# Mutating a minibinder against a DUF370 domain-containing protein

The target was a DUF370 domain-containing protein from Eubacteriales, or possibly one domain of it: MYLHLGQDVIVHTDSILGIYDMDTATWSKHTRAFMSAMERSGNVVPLFEDLPKSCILCEEGGVPTLYLSQLSTATLLKRSGQTIPE

The starting design was a minibinder of 92 residues: SNYVSVYVEVTIVGGEIDDIRLIVDINGVTEEAEGDNLVVLLLNFLIFNQLSPEDTEEEIERKVRRVARRRYGSRVSDDDITVIVRRRRHHH

Modelled complex:
Amino acid sequence: MYLHLGQDVIVHTDSILGIYDMDTATWSKHTRAFMSAMERSGNVVPLFEDLPKSCILCEEGGVPTLYLSQLSTATLLKRSGQTIPE
Amino acid sequence: SNYVSVYVEVTIVGGEIDDIRLIVDINGVTEEAEGDNLVVLLLNFLIFNQLSPEDTEEEIERKVRRVARRRYGSRVSDDDITVIVRRRRHHH
């Protein structure tokens, strides 16, 4: 099963750890610390040049990647309900 | 075989989740959420995002254990997960 995040980026849904709304997220010290570490490590992938509406946290082979998307969490959830048979 | 143990201490101050202290031991190598340890910071982030201000201490423990087991799978059993919930008054 695959989810399209925007800008031709497609991830396997099994790799998704979470999908978060950037407009309503509470920016706790824990969230800021994690985001800073991800940015310093080069593990943040902005998919659009505009301000993101969502972020999608994935992990492949023990390596986390945080995608920043213009697609809303509502849009991403609708897409994730659609499976593509093999 | 590979073993993971996880220690989590959740501090609640004034009815809010104030801090999550996390120590992860992977095959005898201990990591703590200070500095740039992404393994520990990721787990800390995942735990914090499952918790709600309305959670009871029992609910907090269940959520923390679920996140740890989902993250590490068969490498961790319930016996390898320690969860402490500390309730503090406001600062002193």

The site on the target combined strands, helices and loops. Its strands carried Leu17, Tyr20, Leu57, Glu59 and Pro64, and its helical residues included Thr13, His30, Thr31, Phe34, Ala37, Met38 and Arg40. Loops supplied Ile16, Ser28, Pro85 and Glu86.

All structures, and all judgments of whether binding rose, fell or held, were computed rather than measured. Each design was made from the current lead, the best so far, and compared with it.

## Design 1: Phe45Asp

Mutating phenylalanine 45 to aspartate, in the binder's first helix, lowered computed binding. A small acid replaced an aromatic ring, but neither version could be placed reliably on the target, so no contact explained the drop.

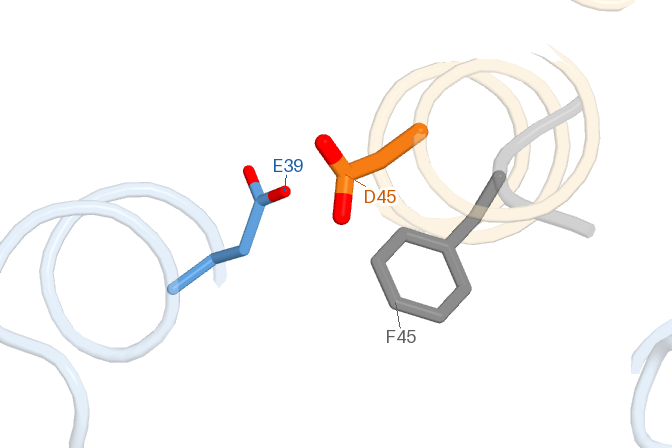
Phenylalanine 45 to aspartate near target Glu39, with the old binder laid onto the new pose; old side chains are gray, new ones orange and target residues blue. Each close-up shows one of several predicted models, with close polar atoms joined by dashes; the discussion ignores those that don't recur across predictions.

## Design 2: Leu38Phe, Leu41Phe, Leu42Phe

Leucines 38, 41 and 42 were each mutated to phenylalanine, and computed binding went down. The first helix stayed hydrophobic while gaining bulk, and the binder's position on the target remained uncertain.

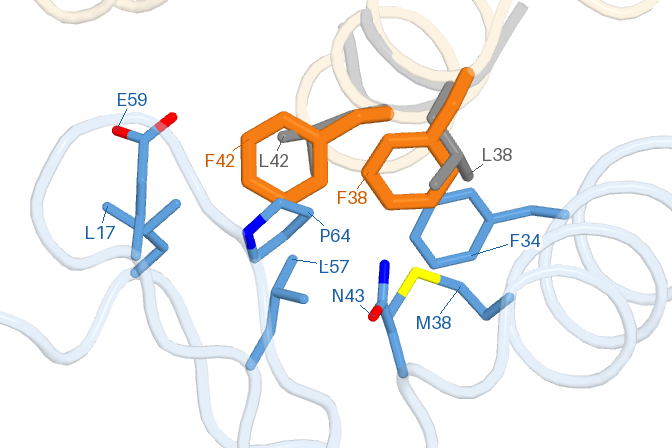
Leucines 38 and 42 to phenylalanine, with target Leu17, Phe34, Met38, Leu57 and Pro64.

## Design 3: Asp19Asn, Leu38Thr, Phe45Asn

Combining aspartate 19 to asparagine, leucine 38 to threonine and phenylalanine 45 to asparagine reduced predicted binding. The binder's second strand lost a charge and its first helix became more polar. Without a dependable model of the complex, the cause stayed open.

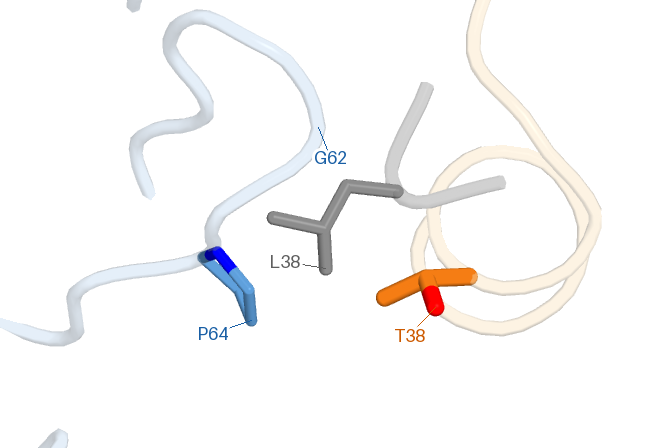
Leucine 38 to threonine near target Gly62 and Pro64, with the old binder laid onto the new pose.

## Design 4: Asn37Asp, Leu38Ile, Leu42Arg

With asparagine 37 to aspartate, leucine 38 to isoleucine and leucine 42 to arginine, computed binding fell. Charges entered the first helix and the loop before it, again with no trustworthy contacts to interpret. The starting design remained the current lead.

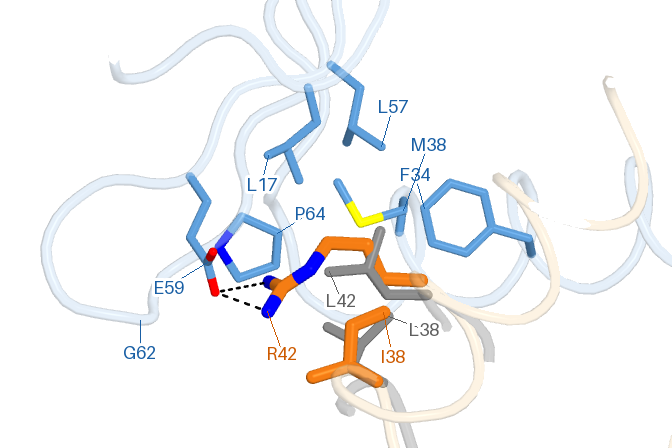
Leucine 42 to arginine and leucine 38 to isoleucine, with target Leu17, Phe34, Met38, Leu57 and Glu59.

## Design 5: Leu42Met

Mutating leucine 42 to methionine raised computed binding, and this design became the current lead. The binder now took up a well-defined position, with Met42 of its first helix against target Leu17, Phe34, Leu57 and Pro64. Methionine is longer than leucine, unbranched and flexible, which probably helped it fit this hydrophobic patch.

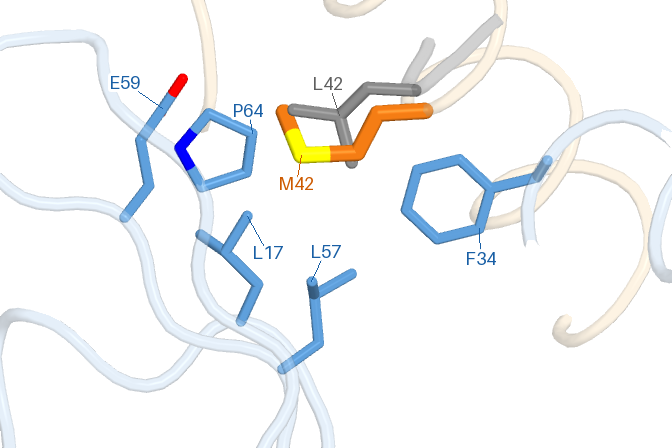
Leucine 42 to methionine, with target Leu17, Phe34, Leu57, Glu59 and Pro64.

## Design 6: Phe45Asp

Phenylalanine 45 to aspartate, now alongside Met42, sent computed binding sharply down. The ring had rested against target Tyr20, Thr31, Phe34, Met35 and Leu57, and without it the binder had no clear placement. This lead apparently depended on that packing.

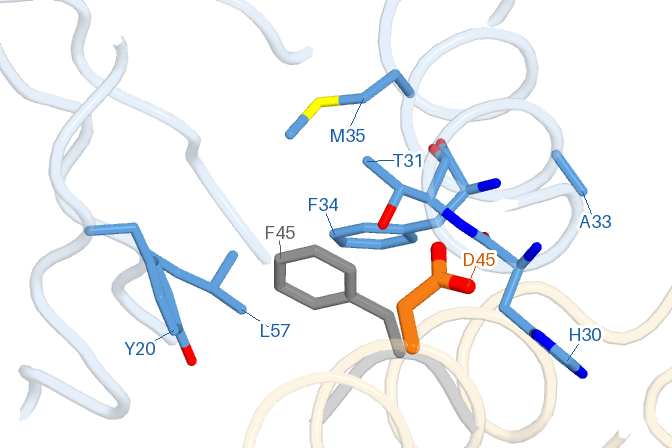
Phenylalanine 45 to aspartate, laid onto the earlier pose, with target Tyr20, Thr31, Phe34, Met35 and Leu57.

## Design 7: Asn49Ile

Changing asparagine 49 to isoleucine caused a large fall in predicted binding. Asn49, in the first helix, had touched target Tyr20. A branched, nonpolar side chain may have fitted poorly there, but the new complex was too uncertain to show why.

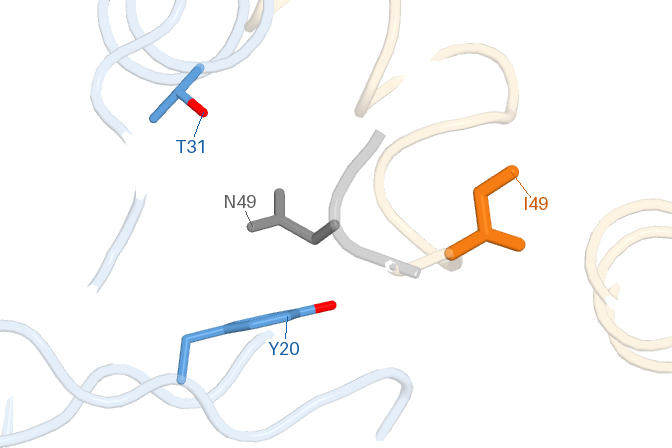
Asparagine 49 to isoleucine, laid onto the earlier pose, with target Tyr20 and Thr31.

## Design 8: Leu38Met, Phe45Gly, Arg71His

Leucine 38 to methionine, phenylalanine 45 to glycine and arginine 71 to histidine together lowered computed binding greatly. In the lead, Leu38 lay against target Phe34, Ala37, Met38 and Pro64, while Arg71 in the second helix formed a salt bridge with target Glu59. The variant could not be placed reliably. Glycine has no side chain to pack and histidine is mostly uncharged, so several losses may have added up.

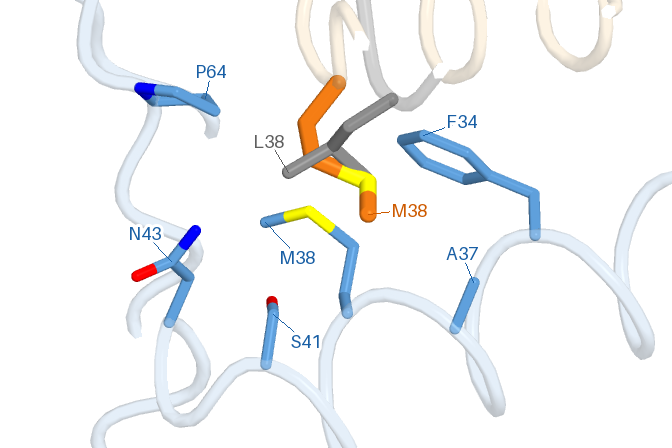
Leucine 38 to methionine, with target Phe34, Ala37, Met38 and Pro64.

## Design 9: Val39Asp, Phe45Asp, Arg71Lys

Valine 39 to aspartate, phenylalanine 45 to aspartate and arginine 71 to lysine together raised computed binding greatly, and all three were carried forward.

Where Phe45 had offered packing alone, Asp45 hydrogen-bonded to target Tyr20 and to both the side chain and backbone of Thr31, while lying against His30, Thr31 and Phe34. Lys71 kept the salt bridge to target Glu59. Val39 had made no lasting contact, and Asp39 sat near that same glutamate, normally an unfavorable pairing.

Elsewhere, binder Asn44 gained a hydrogen bond to target His30, and binder Arg70 gained one to the backbone of target Thr13. Binder Leu38, Met42 and Asn49 lost contact with target Pro64, Leu17 and Tyr20, respectively.

Asp45 alone had twice lowered predicted binding, so its polar network presumably needed one or both companions. The gain belonged to the combination.

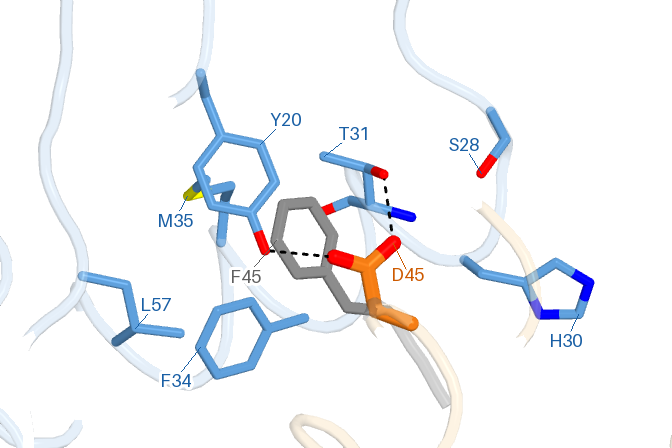
Phenylalanine 45 to aspartate, with target Tyr20, His30, Thr31 and Phe34.

## Design 10: Leu38Ile, Leu46Val, Phe48His

After leucine 38 to isoleucine, leucine 46 to valine and phenylalanine 48 to histidine, computed binding dropped steeply. Each of these first-helix positions lost a target partner: Phe34, Leu57 and Ser28, respectively. Among other shifts, binder Met42 traded target Pro64 for Leu17, and Asn44 lost its bond to target His30. The smaller or differently branched side chains probably filled the surface less well.

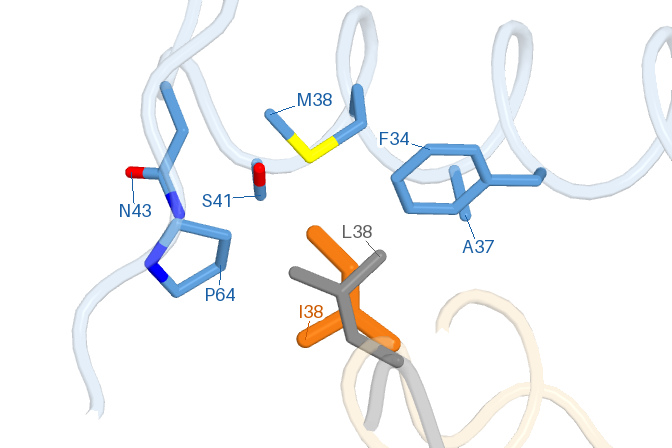
Leucine 38 to isoleucine, with target Phe34, Ala37, Met38 and Pro64.

## Design 11: Leu41Trp

Mutating leucine 41 to tryptophan brought predicted binding far down. Leu41, in the first helix, had only grazed target Phe34 and Ala37, whereas tryptophan pressed against both and reached Ala33. The added contact did not explain the loss, though the large ring may have crowded the facing helices.

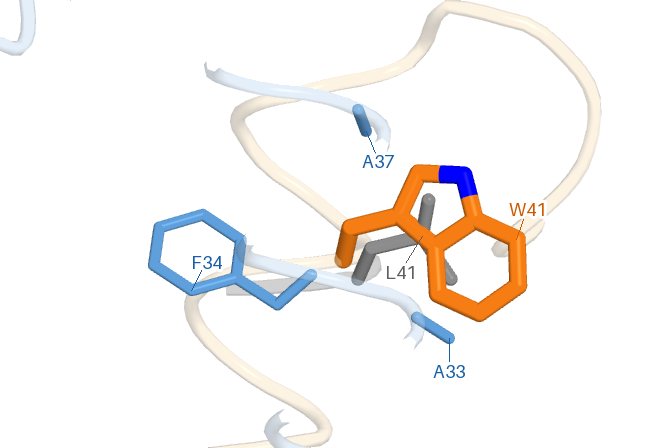
Leucine 41 to tryptophan, with target Ala33, Phe34 and Ala37.

## Design 12: Val40Ala, Glu54Asp, His92Gln

With valine 40 to alanine, glutamate 54 to aspartate and histidine 92 to glutamine, computed binding went up, giving a new current lead. Position 40 lay in the first helix and the others in loops, and none held a target contact before or after.

Elsewhere, target Arg40 gained a hydrogen bond to the backbone of binder Gly35 and a salt bridge with binder Asp36. Binder Leu38 and Leu46 lost target Phe34 and Leu57, respectively. The benefit was probably indirect and could not be assigned to one mutation.

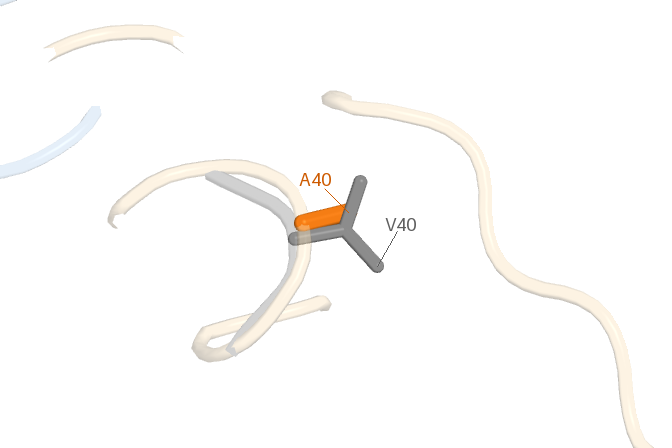
Valine 40 to alanine, with no target residue near enough to be drawn.

## Design 13: Lys71Phe

Changing lysine 71 to phenylalanine lowered computed binding. The salt bridge to target Glu59 gave way to packing against Leu17 and Glu59. Binder Asp19 gained polar contacts with target Lys29 and His30, and binder Asp39 no longer sat close to Glu59, but these shifts apparently did not repay the lost charge pair.

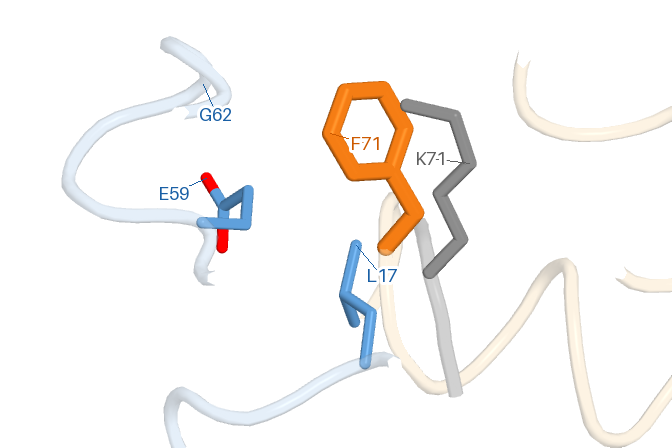
Lysine 71 to phenylalanine, with target Leu17, Glu59 and Gly62.

## Design 14: Glu34Ser, Leu38Ile, Lys71Arg

Glutamate 34 to serine, leucine 38 to isoleucine and lysine 71 to arginine jointly reduced predicted binding. Their own contacts explained little: loop position 34 still had no steady partner, Ile38 kept target Ala37 and Met38, and Arg71 kept the salt bridge.

The cost may have arisen elsewhere. Despite some new contacts, binder Met42 lost target Pro64, Leu46 lost target Leu17, and Arg70 lost a hydrogen bond to the backbone of target Ile16.

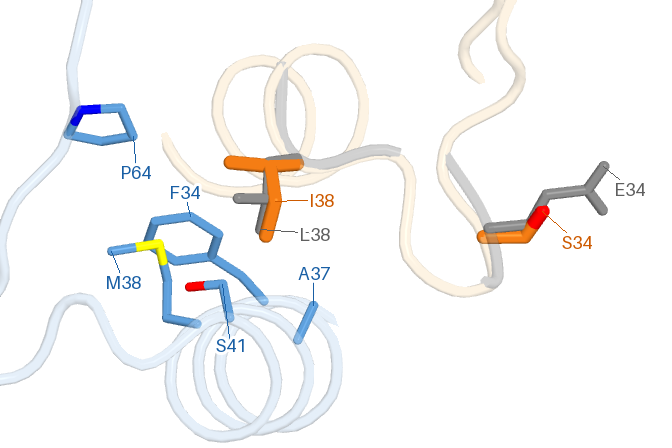
Leucine 38 to isoleucine and glutamate 34 to serine, with target Phe34, Ala37 and Met38.

## Design 15: Gln50Ala

Mutating glutamine 50 to alanine left computed binding about the same, and the current lead was kept. Gln50, in the first helix, had brushed target Pro85 and Glu86, while alanine made no lasting contact. That light touch seemed to contribute little.

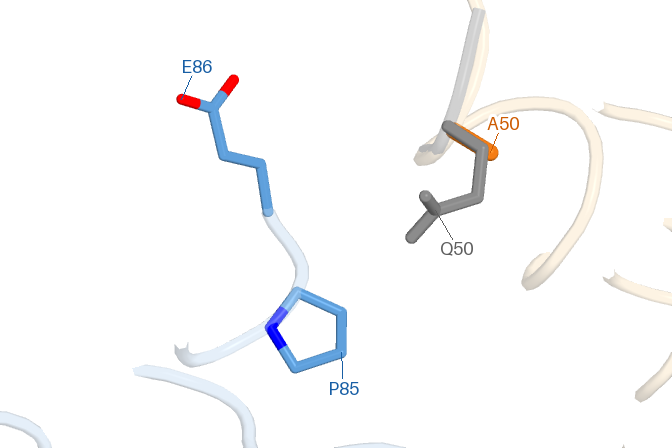
Glutamine 50 to alanine, with target Pro85 and Glu86.

## Design 16: Asp39Glu, Leu46Val, Gln50Arg

Aspartate 39 to glutamate, leucine 46 to valine and glutamine 50 to arginine drove computed binding far down. Locally the changes looked harmless: Glu39 avoided target Glu59, Val46 still touched target Leu17, and Arg50 hydrogen-bonded to that leucine's backbone. Binder Arg70 again lost its bond to target Ile16, but the contacts did not clearly account for so large a fall.

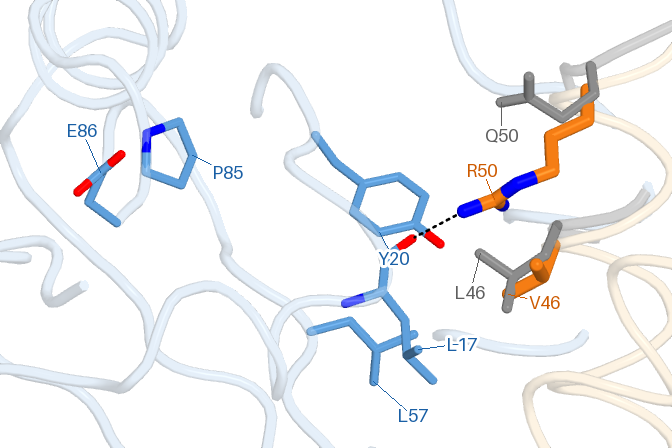
Leucine 46 to valine and glutamine 50 to arginine, with target Leu17, Tyr20, Leu57, Pro85 and Glu86.

## Design 17: Met42Leu, Gln50Ala, Asp54Glu

With methionine 42 to leucine, glutamine 50 to alanine and aspartate 54 to glutamate, predicted binding fell sharply. Leu42 touched target Leu17 and Phe34 but missed Leu57 and Pro64, which methionine had reached. Binder Asp45 also lost its hydrogen bond to target Tyr20. Since Ala50 alone had been neutral and position 54 had no steady contact, losing methionine was the likeliest cause.

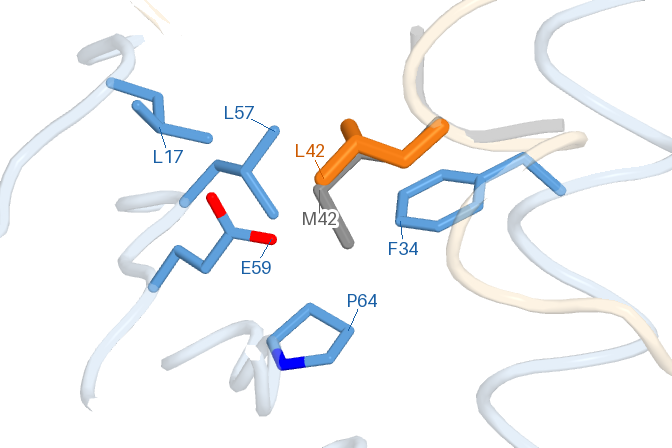
Methionine 42 to leucine, with target Leu17, Phe34, Leu57 and Pro64.

## The final design

Design 12 was the best overall, with computed binding far above the start and a confidently predicted interface. It carried leucine 42 to methionine from design 5, plus valine 39 to aspartate, phenylalanine 45 to aspartate and arginine 71 to lysine from design 9. Its own additions were valine 40 to alanine, glutamate 54 to aspartate and histidine 92 to glutamine.

Its sequence was: SNYVSVYVEVTIVGGEIDDIRLIVDINGVTEEAEGDNLDALMLNDLIFNQLSPDDTEEEIERKVRRVARRKYGSRVSDDDITVIVRRRRHHQ

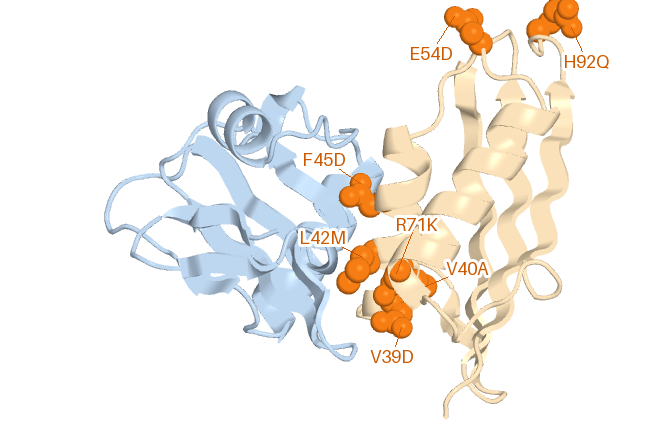
The final complex, with the target pale blue, the binder pale orange and side chains that differ from the start as orange spheres.

## What this target wants from a binder

The predictions favored an interface carried by the binder's first helix, with a flexible methionine at 42 against target Phe34, Leu57 and Pro64. Around it, leucines at 38, 41 and 46 covered target Ala37, Met38, Phe34 and Leu17, and phenylalanine at 48 met target Ser28 and His30.

They also favored polar contacts around that core. Aspartate at 45 bonded to target Tyr20 and Thr31, though it featured in a gain only when introduced with Asp39 and Lys71. Binder Asn44 paired with target His30, and binder Gly35 and Asp36 with target Arg40. From the second helix, Arg70 held the target backbone at Thr13 and Ile16, and a positive charge at 71 met target Glu59.

Single mutations argued against leucine at 42, tryptophan at 41, phenylalanine at 71 and, in an earlier lead, isoleucine at 49. Isoleucine at 38 and valine at 46 always accompanied lower predicted binding, but were tried only in combinations, so the case against them was less certain.